# Redesigning a minibinder against a thioredoxin domain

Our target was a thioredoxin domain-containing protein from Hydrocarboniphaga.

Target sequence: MALAAMSASAHAVSVGEPAPQLEAQDQSGAWQRLDSFKGKVVYIDFWASWCAPCRRSMPALDRLRTQWSNDLIVVGVNVDSEKPDALAFLKKTPVKFPIVFDPEGSWASRFDAPGMPTGYLIDRDGIVRHVNVGYQPSELSELEDLIKKAVEGRS

Starting binder sequence: QAERRATVRYSVEARGRRYEGELEVTQRGRRFEARQVDEPRTRSARAALNPRNRAVLFFQPPGADEDLILALRLRVDADDFTLEEVVLANAQ

This is the structural model for those sequences.
């Protein structure tokens, strides 16, 4: 039996709503909180080490982080159950944005992430302005425009 | 914590191919994990119920194109979980 993909509307976190609070440990074991980034535009990216599209999207996100380094925070939320698998991925695909770990899937489920990778563009007030599902390189310019609008206070 | 297990059969058409299989989904309280039946290593994430009693569990079917990722969307009513849908997780 096949379930139709057309019933896969993204839900739980809608554009225009506050982002769920995210608290997770980074690679050093330090706790990171999403609300500590208020005043900045935030892009949350959910990813797994076995996610081949994530290998392509994560370097692109690191370049956006660099381009917008004063105004944009990128946070990678890893959903691997085994941290060593995530660390091996990062060794092969290094990025400079912070990585936090969600090995029980609590945060992916709270965001009700519709796919992987899934990214959430969150404005300076903590409001979700865009949900980016999957990775297609042709969509990168649209994401850049959305980041620009969010940084400049435009939705 | 009571453990519940169910076999979830999936059949998803993607990119002109049909991917079919069985996942053993184990619920322990508010947590879920999955194992592909007869696969020594399953590529899946764990999931936990959110406050609306829903969860999203990502997995990669065996033999699939490495770009293919699926999501099980689960809901719990009372004591039992229900599979709401299986969807392409990296589709456009």
């Amino acid at each position: 039996m096949a379930l139709a993909a057309m019933s896969a509307s993204a839900h739980a976190v809608s554009v225009g709503e506050p982002a769920p609070q995210l608290e997770a440990q980074d690679q050093s074991g330090a706790w990171q909180r999403l609300d500590s980034f208020k005043g900045k535009v935030v892009y949350i990216d959910f990813w797994a080490s076995w996610c081949a599209p994530c290998r392509r999207s994560m370097p692109a996100l690191d370049r956006l982080r660099t381009q917008w380094s004063n105004d944009l925070i990128v946070v990678g939320v890893n959903v691997d159950s085994e941290k060593p698998d995530a660390l091996a991925f990062l060794k092969k695909t290094p990025v400079k944005f912070p990585i936090v770990f969600d090995p029980e899937g609590s945060w992916a489920s709270r965001f009700d992430a519709p796919g992987m990778p899934t990214g959430y563009l969150i404005d300076r007030d903590g409001i979700v302005r865009h949900v980016n599902v999957g990775y297609q390189p042709s969509e990168l310019s649209e994401l850049e425009d959305l980041i620009k609008k969010a940084v400049e206070g435009r939705s | 914590q009571a453990e519940r297990r169910a076999t979830v059969r999936y059949s998803v058409e993607a990119r002109g191919r049909r991917y079919e299989g069985e996942l053993e989904v184990t619920q322990r309280g508010r947590r879920f994990e999955a194992r592909q039946v007869d696969e020594p290593r399953t590529r899946s994430a764990r999931a936990a119920l959110n406050p609306r009693n829903r969860a999203v569990l990502f997995f990669q079917p065996p033999g699939a194109d490495e770009d293919l990722i699926l999501a099980l969307r689960l809901r719990v009513d009372a004591d039992d979980f229900t599979l709401e849908e299986v969807v392409l997780a990296n589709a456009q």

Every structure and binding outcome here was computed, and none was measured.

## The binder loop along target Glu104 and Ser109

The first design made two swaps in the binder, N50E and V87W, and my guess from the prediction was that they weakened binding. The binder's Asn50 had hydrogen-bonded to the backbone of target Ser109. Glutamate lost that bond and put a negative charge near target Asp112, a plausible source of repulsion. On binder strand 6, Trp87 gained a hydrogen bond to the backbone of target Pro114, but the pose also shifted, and I could not blame either swap alone. The starting design remained the incumbent, the best so far.

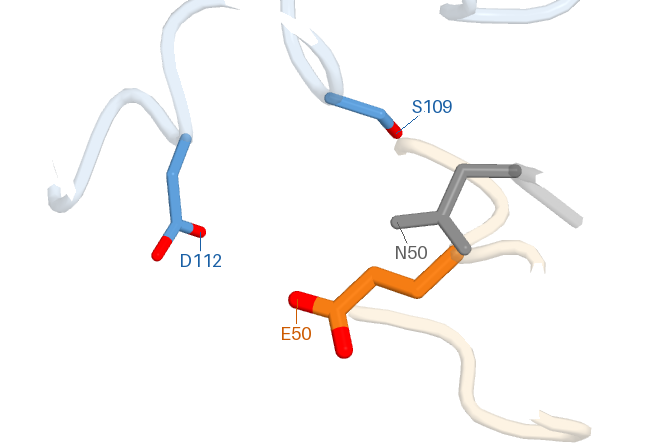
N50E with the old binder laid onto the new pose, showing the old side chain in gray, the new in orange, and target Ser109 and Asp112 in blue. Here and below, any dashes link polar atoms that lie close in one sampled model; some don't hold up in repeat predictions, and the text doesn't count them.

The likely effect of S44A with A48L, as computed, was much weaker binding. Binder position 44 only grazed the target either way. The binder's Ala48, however, had hydrogen-bonded through its backbone to target Glu104 and Ser109. Leucine lay against target Gly105 and Ser106 without those bonds, in a shifted pose, so its bulk may have displaced the loop.

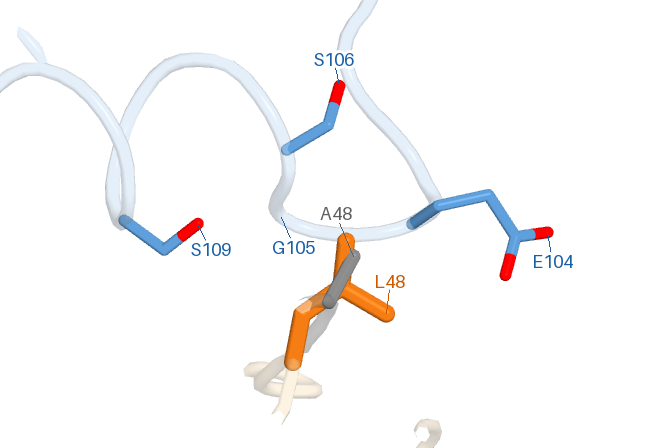
A48L beside target Glu104, Gly105, Ser106 and Ser109.

With R46T and E84H, the binder was predicted to underperform the incumbent by a wide margin. Its Arg46 had rested on target Ser81 and formed salt bridges with target Glu82 and Glu104. Short, neutral threonine kept only some packing against that Glu104. Binder position 84 had no lasting contact before or after, so I suspected the lost arginine.

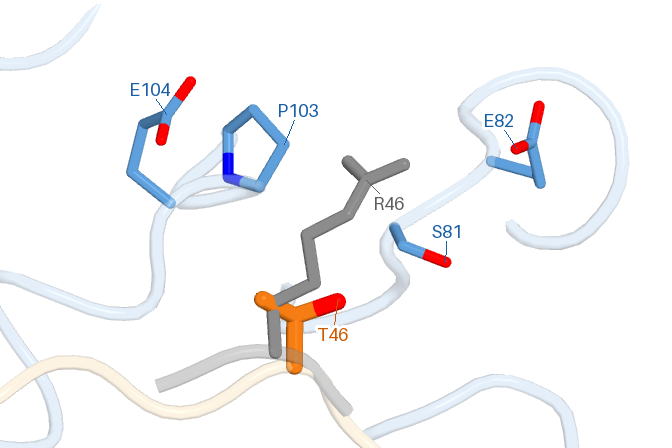
R46T among target Ser81, Glu82, Pro103 and Glu104.

The way I saw it, R46S with Q92Y was a predicted loss for binding. At the binder's tail, tyrosine leaned on target Gln136 as glutamine had. Binder Ser46 merely brushed target Val79, the salt bridges disappeared, and the pose moved. This again suggested that the acidic patch suited a long, positive side chain, although neither design changed position 46 alone.

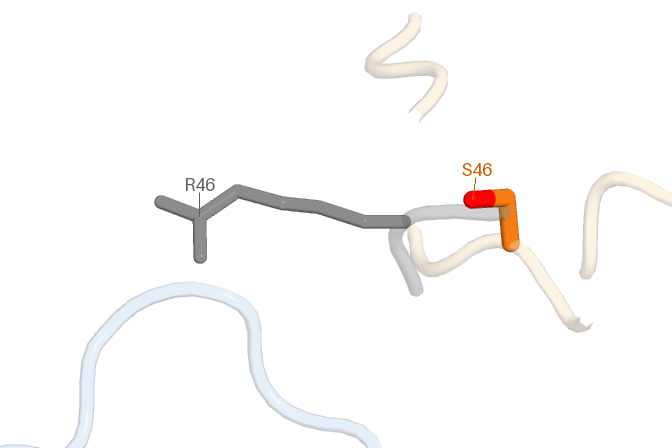
R46S with the old binder laid onto the new pose, and no target residue near enough to draw.

The computed binding call for R31Q was essentially no change. On binder strand 3, arginine had skimmed target Glu104, and glutamine settled against it. Meanwhile binder Arg46 lost its salt bridge to that same glutamate. Perhaps the changes offset each other, or perhaps neither mattered much. The starting design stayed the incumbent.

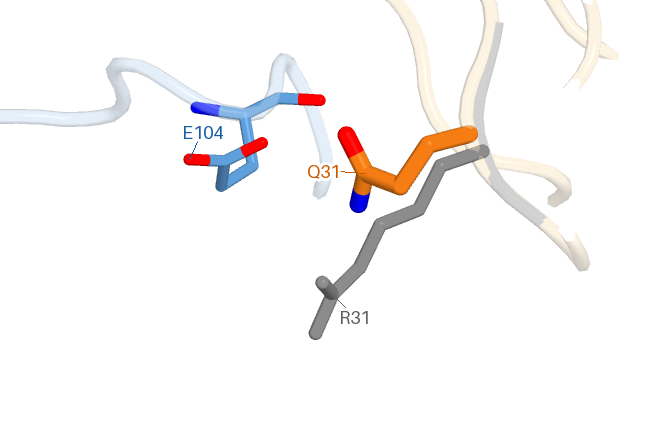
R31Q next to target Glu104.

## The surface around target Trp50 and Met116

For F58H, my guess from the prediction was greatly weakened binding. Phe58, on binder strand 4, had covered target Ala113, Gly115 and Met116. In a shifted pose, histidine instead met target Pro53 and Gly134 and hydrogen-bonded to the backbone of target Tyr135, while binder Arg46 let go of target Glu104. Because this swap came alone, I inferred that the larger, nonpolar ring helped seat the whole binder.

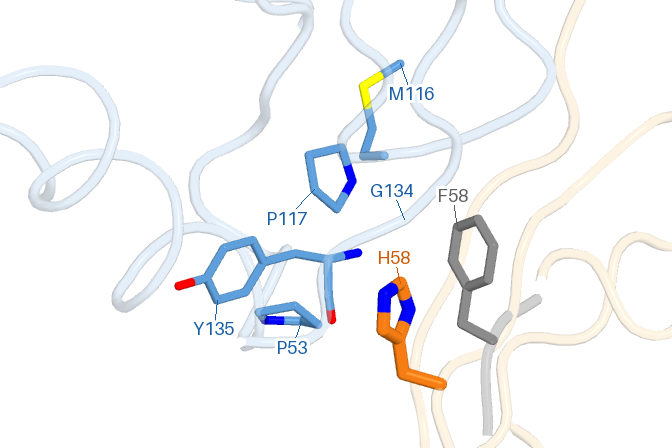
F58H with the old binder laid onto the new pose, near target Pro53, Met116, Pro117, Gly134 and Tyr135.

The expected effect of A47Q with Q60R was far weaker binding. In the binder's loops, Ala47 had sat just within reach of target Glu104, Gly105 and Ser109, and Gln60 had rested against target Trp50. This design could not be placed reliably on the target, leaving me no new contacts to trust. Crowding by the longer side chains was only a possibility.

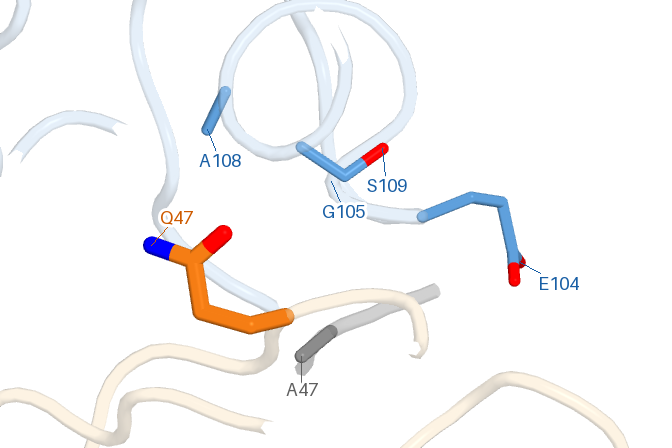
A47Q with target Glu104, Gly105, Ala108 and Ser109.

## The margins of the interface

With Q36I and N90S, the binder was predicted to outperform the incumbent. Position 36, on binder strand 3, made no steady contact in either form. The binder's Asn90 had lightly touched target Pro53, Met116 and Gly134, whereas serine brushed only the methionine. Elsewhere, binder Asp67 gained packing against target Pro53, and binder Ala91 against target Gln136. The smaller serine may have let its neighbours settle, though neither swap was tested alone. Both went forward in the new incumbent.

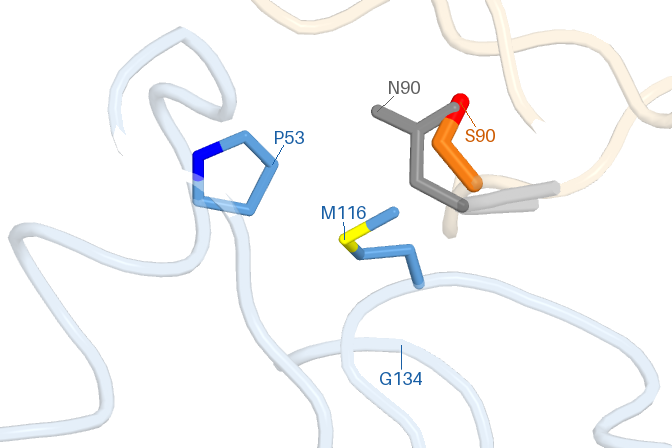
N90S near target Pro53, Met116 and Gly134.

As I read it, L49E was a large loss for modelled binding. Neither side chain at this binder loop position held on to the target, so direct contacts did not explain it. Its neighbours did change: binder Arg46 lost its salt bridge to target Glu82, and binder Ala47 its backbone hydrogen bond to target Glu104. Leucine may have supported the loop's shape, and it stayed.

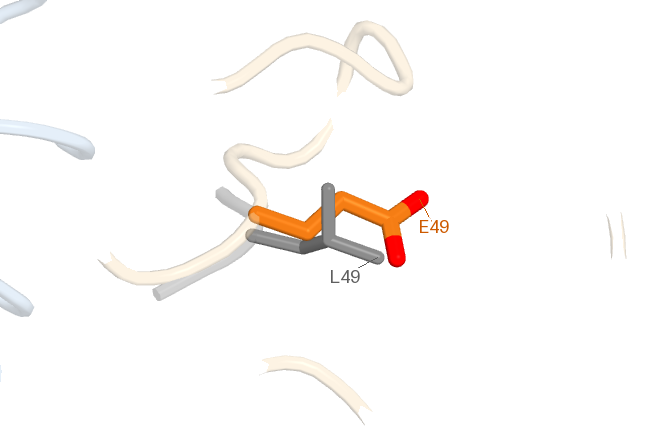
L49E, with no target residue close enough to show.

The predicted binding call for L68V was a gain, and this design became the incumbent. Here too, neither loop side chain steadily touched the target, so the effect was presumably indirect. The binder's Arg41 gained a salt bridge to target Asp85, its Asn50 a hydrogen bond to target Asp112, and its Phe58 packing against target Pro114. Yet the salt bridge to target Glu82 and backbone bonds to target Glu104 were lost, which told me that such losses alone could not account for the previous result.

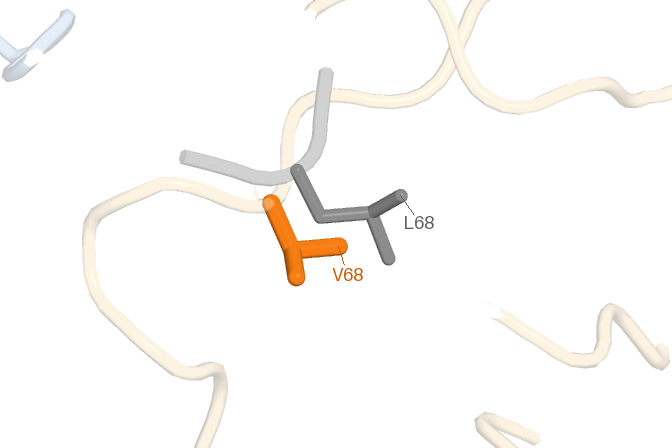
L68V, with no target residue within drawing range.

## The central patch and its polar flanks

Going by the prediction, my guess was that F58Y with E66D weakened binding. Binder Tyr58 stayed against target Gly115 and Met116, but exchanged packing on target Pro114 for a hydrogen bond to the backbone of target Ala113. In a binder loop, Asp66 still touched target Ala52 but lacked glutamate's salt bridge to target Arg55. Either a hydroxyl in a largely nonpolar spot or the acid's shorter reach could have been responsible.

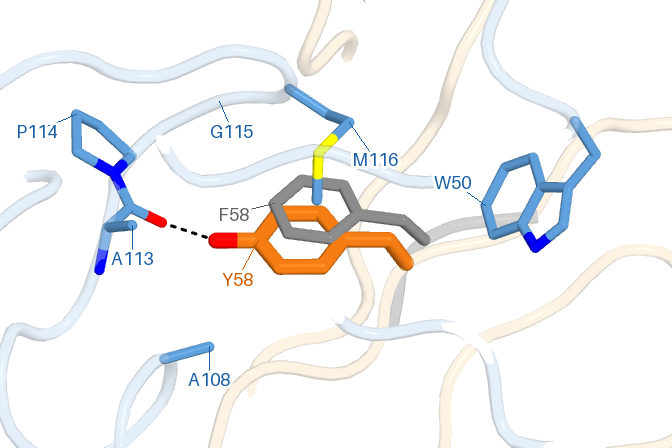
F58Y among target Trp50, Ala108, Ala113, Pro114, Gly115 and Met116.

The likely effect of R31M with A48P was, by computation, weaker binding. In the incumbent, binder Arg31 hydrogen-bonded to target Ser106, and methionine kept only the packing against target Glu104. Binder Pro48 lay against target Glu104, Gly105 and Ser109 but lost alanine's backbone bond to that serine, consistent with proline having no backbone hydrogen to donate. Added packing apparently did not repay the lost polar contacts.

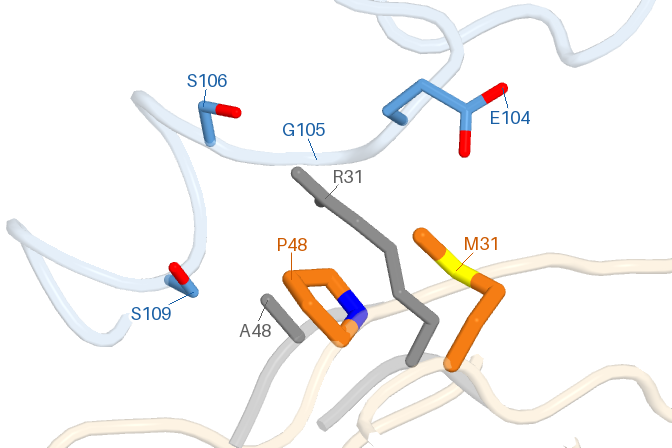
A48P and R31M beside target Glu104, Gly105, Ser106 and Ser109.

With S44G and E66S, the binder was predicted to fall far short of the incumbent. Its Glu66 had packed against target Ala52 and paired with target Arg55, while serine only skimmed target Ala52 and Pro53. That salt bridge had now vanished in two losing designs, which suggested it mattered. Binder position 44 remained marginal, but glycine may also have loosened its loop, since neighbouring Ala45 came away from target Val79.

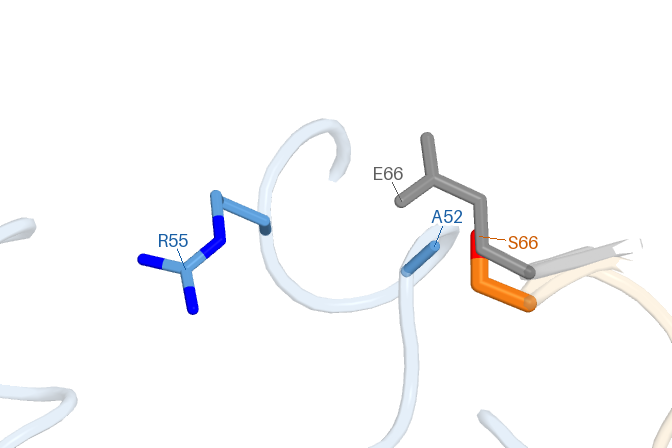
E66S with target Ala52 and Arg55.

## Binder strand 5 and its surroundings

To my eye, I69L was a predicted loss for binding. Ile69, on binder strand 5, had nestled against target Trp50, Cys51 and Met116. Leucine kept the tryptophan and cysteine but met target Pro53 in place of the methionine, and binder Asn50 lost its hydrogen bond to target Asp112. These side chains share a size and a nonpolar character, so branching seemed to be what counted. The incumbent stood.

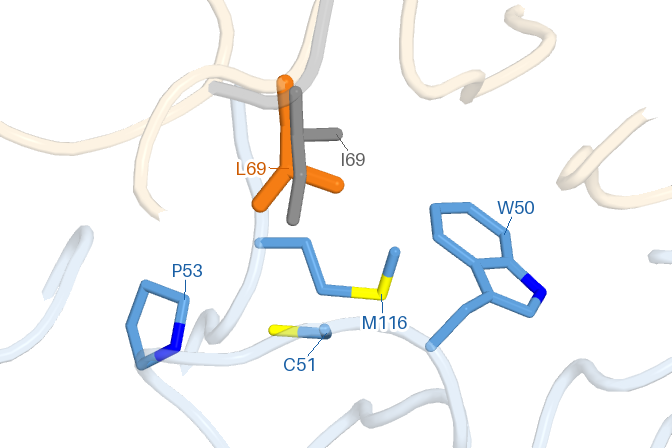
I69L against target Trp50, Cys51, Pro53 and Met116.

The modelled binding call for Q27R with R73V was a gain, and both swaps entered the incumbent. Position 27, on binder strand 2, had no regular target partner before or after. On strand 5, binder Arg73 had hydrogen-bonded to the backbone of target Pro114, and valine gave that up. Instead, binder Arg46 gained a hydrogen bond to the backbone of target Pro103, and binder Ala91 packed against target Gln136. The benefit looked indirect, and I could not assign it to either swap.

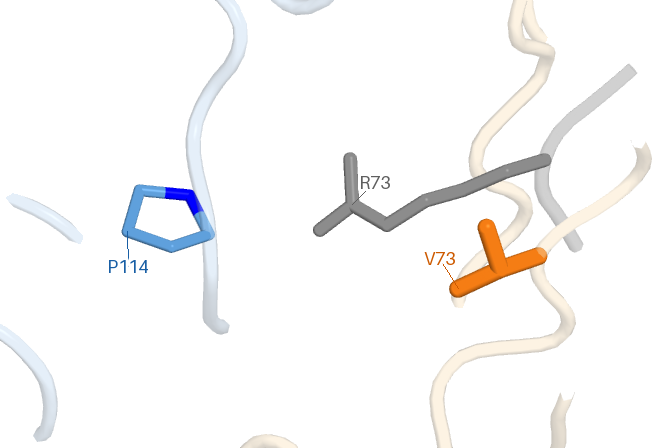
R73V near target Pro114.

For L49Q with I69W, my guess from the computation was severely weakened binding. Binder Leu49 had only grazed target Ser109, while binder Ile69 had pressed against target Trp50 and Cys51. No dependable pose emerged for this design. Tryptophan may have been too bulky, but replacing the binder's Leu49 had already proved costly by itself, so both swaps were suspects. Neither was kept.

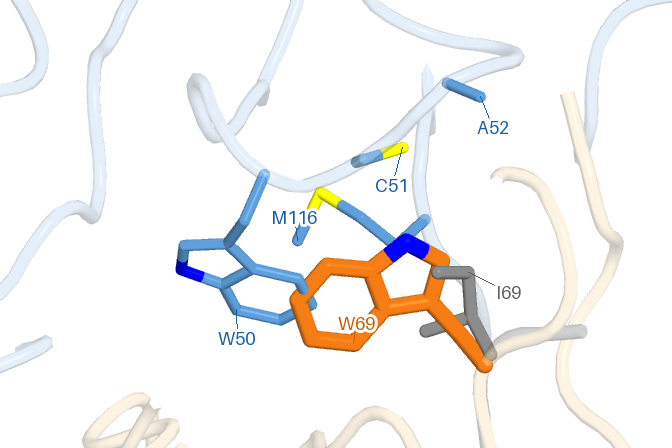
I69W with the variant laid onto the earlier design's pose, beside target Trp50, Cys51, Ala52 and Met116.

## The whole interface

The best design overall carried Q27R, Q36I, L68V, R73V and N90S. It was predicted to bind far better than the start, with a confidently modelled interface.

Final binder sequence: QAERRATVRYSVEARGRRYEGELEVTRRGRRFEARIVDEPRTRSARAALNPRNRAVLFFQPPGADEDVILALVLRVDADDFTLEEVVLASAQ

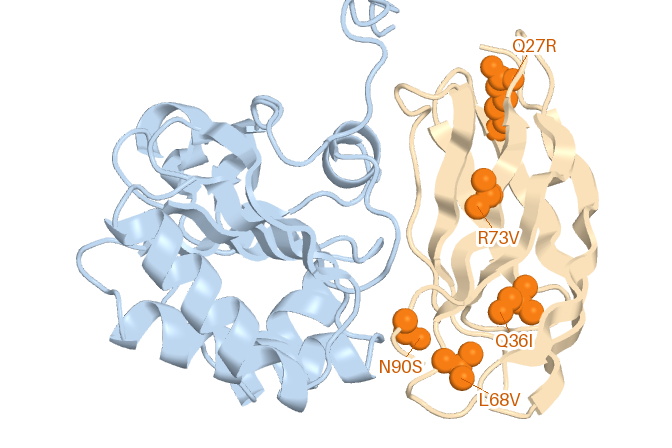
The whole final complex, with the target pale blue, the binder pale orange, and side chains that differ from the start as orange spheres.

So what did this target want? At the centre, the predictions favored nonpolar side chains of particular shapes: binder Phe58 on target Pro114, Gly115 and Met116, and binder Ile69 on target Trp50 and Cys51. Single swaps supported both choices. The binder's Arg43 and Gln60 also rested on that tryptophan, and its Ala89 bonded backbone to backbone with target Met116.

Around the centre, on the less direct evidence of paired swaps, the predictions favored long, complementary charges: binder Arg46 toward target Glu104, and binder Glu66 toward target Arg55 and Arg56. They also favored a small Ala48 on the binder, its backbone free to bond with target Ser109, and a neutral, polar Asn50 facing target Asp112.

They argued against histidine at binder position 58, reshaping Ile69, making Leu49 polar, shortening those charged side chains, or placing an acid beside target Asp112. The predicted gains came from swaps at the margins or away from the target, with the central side chains left intact.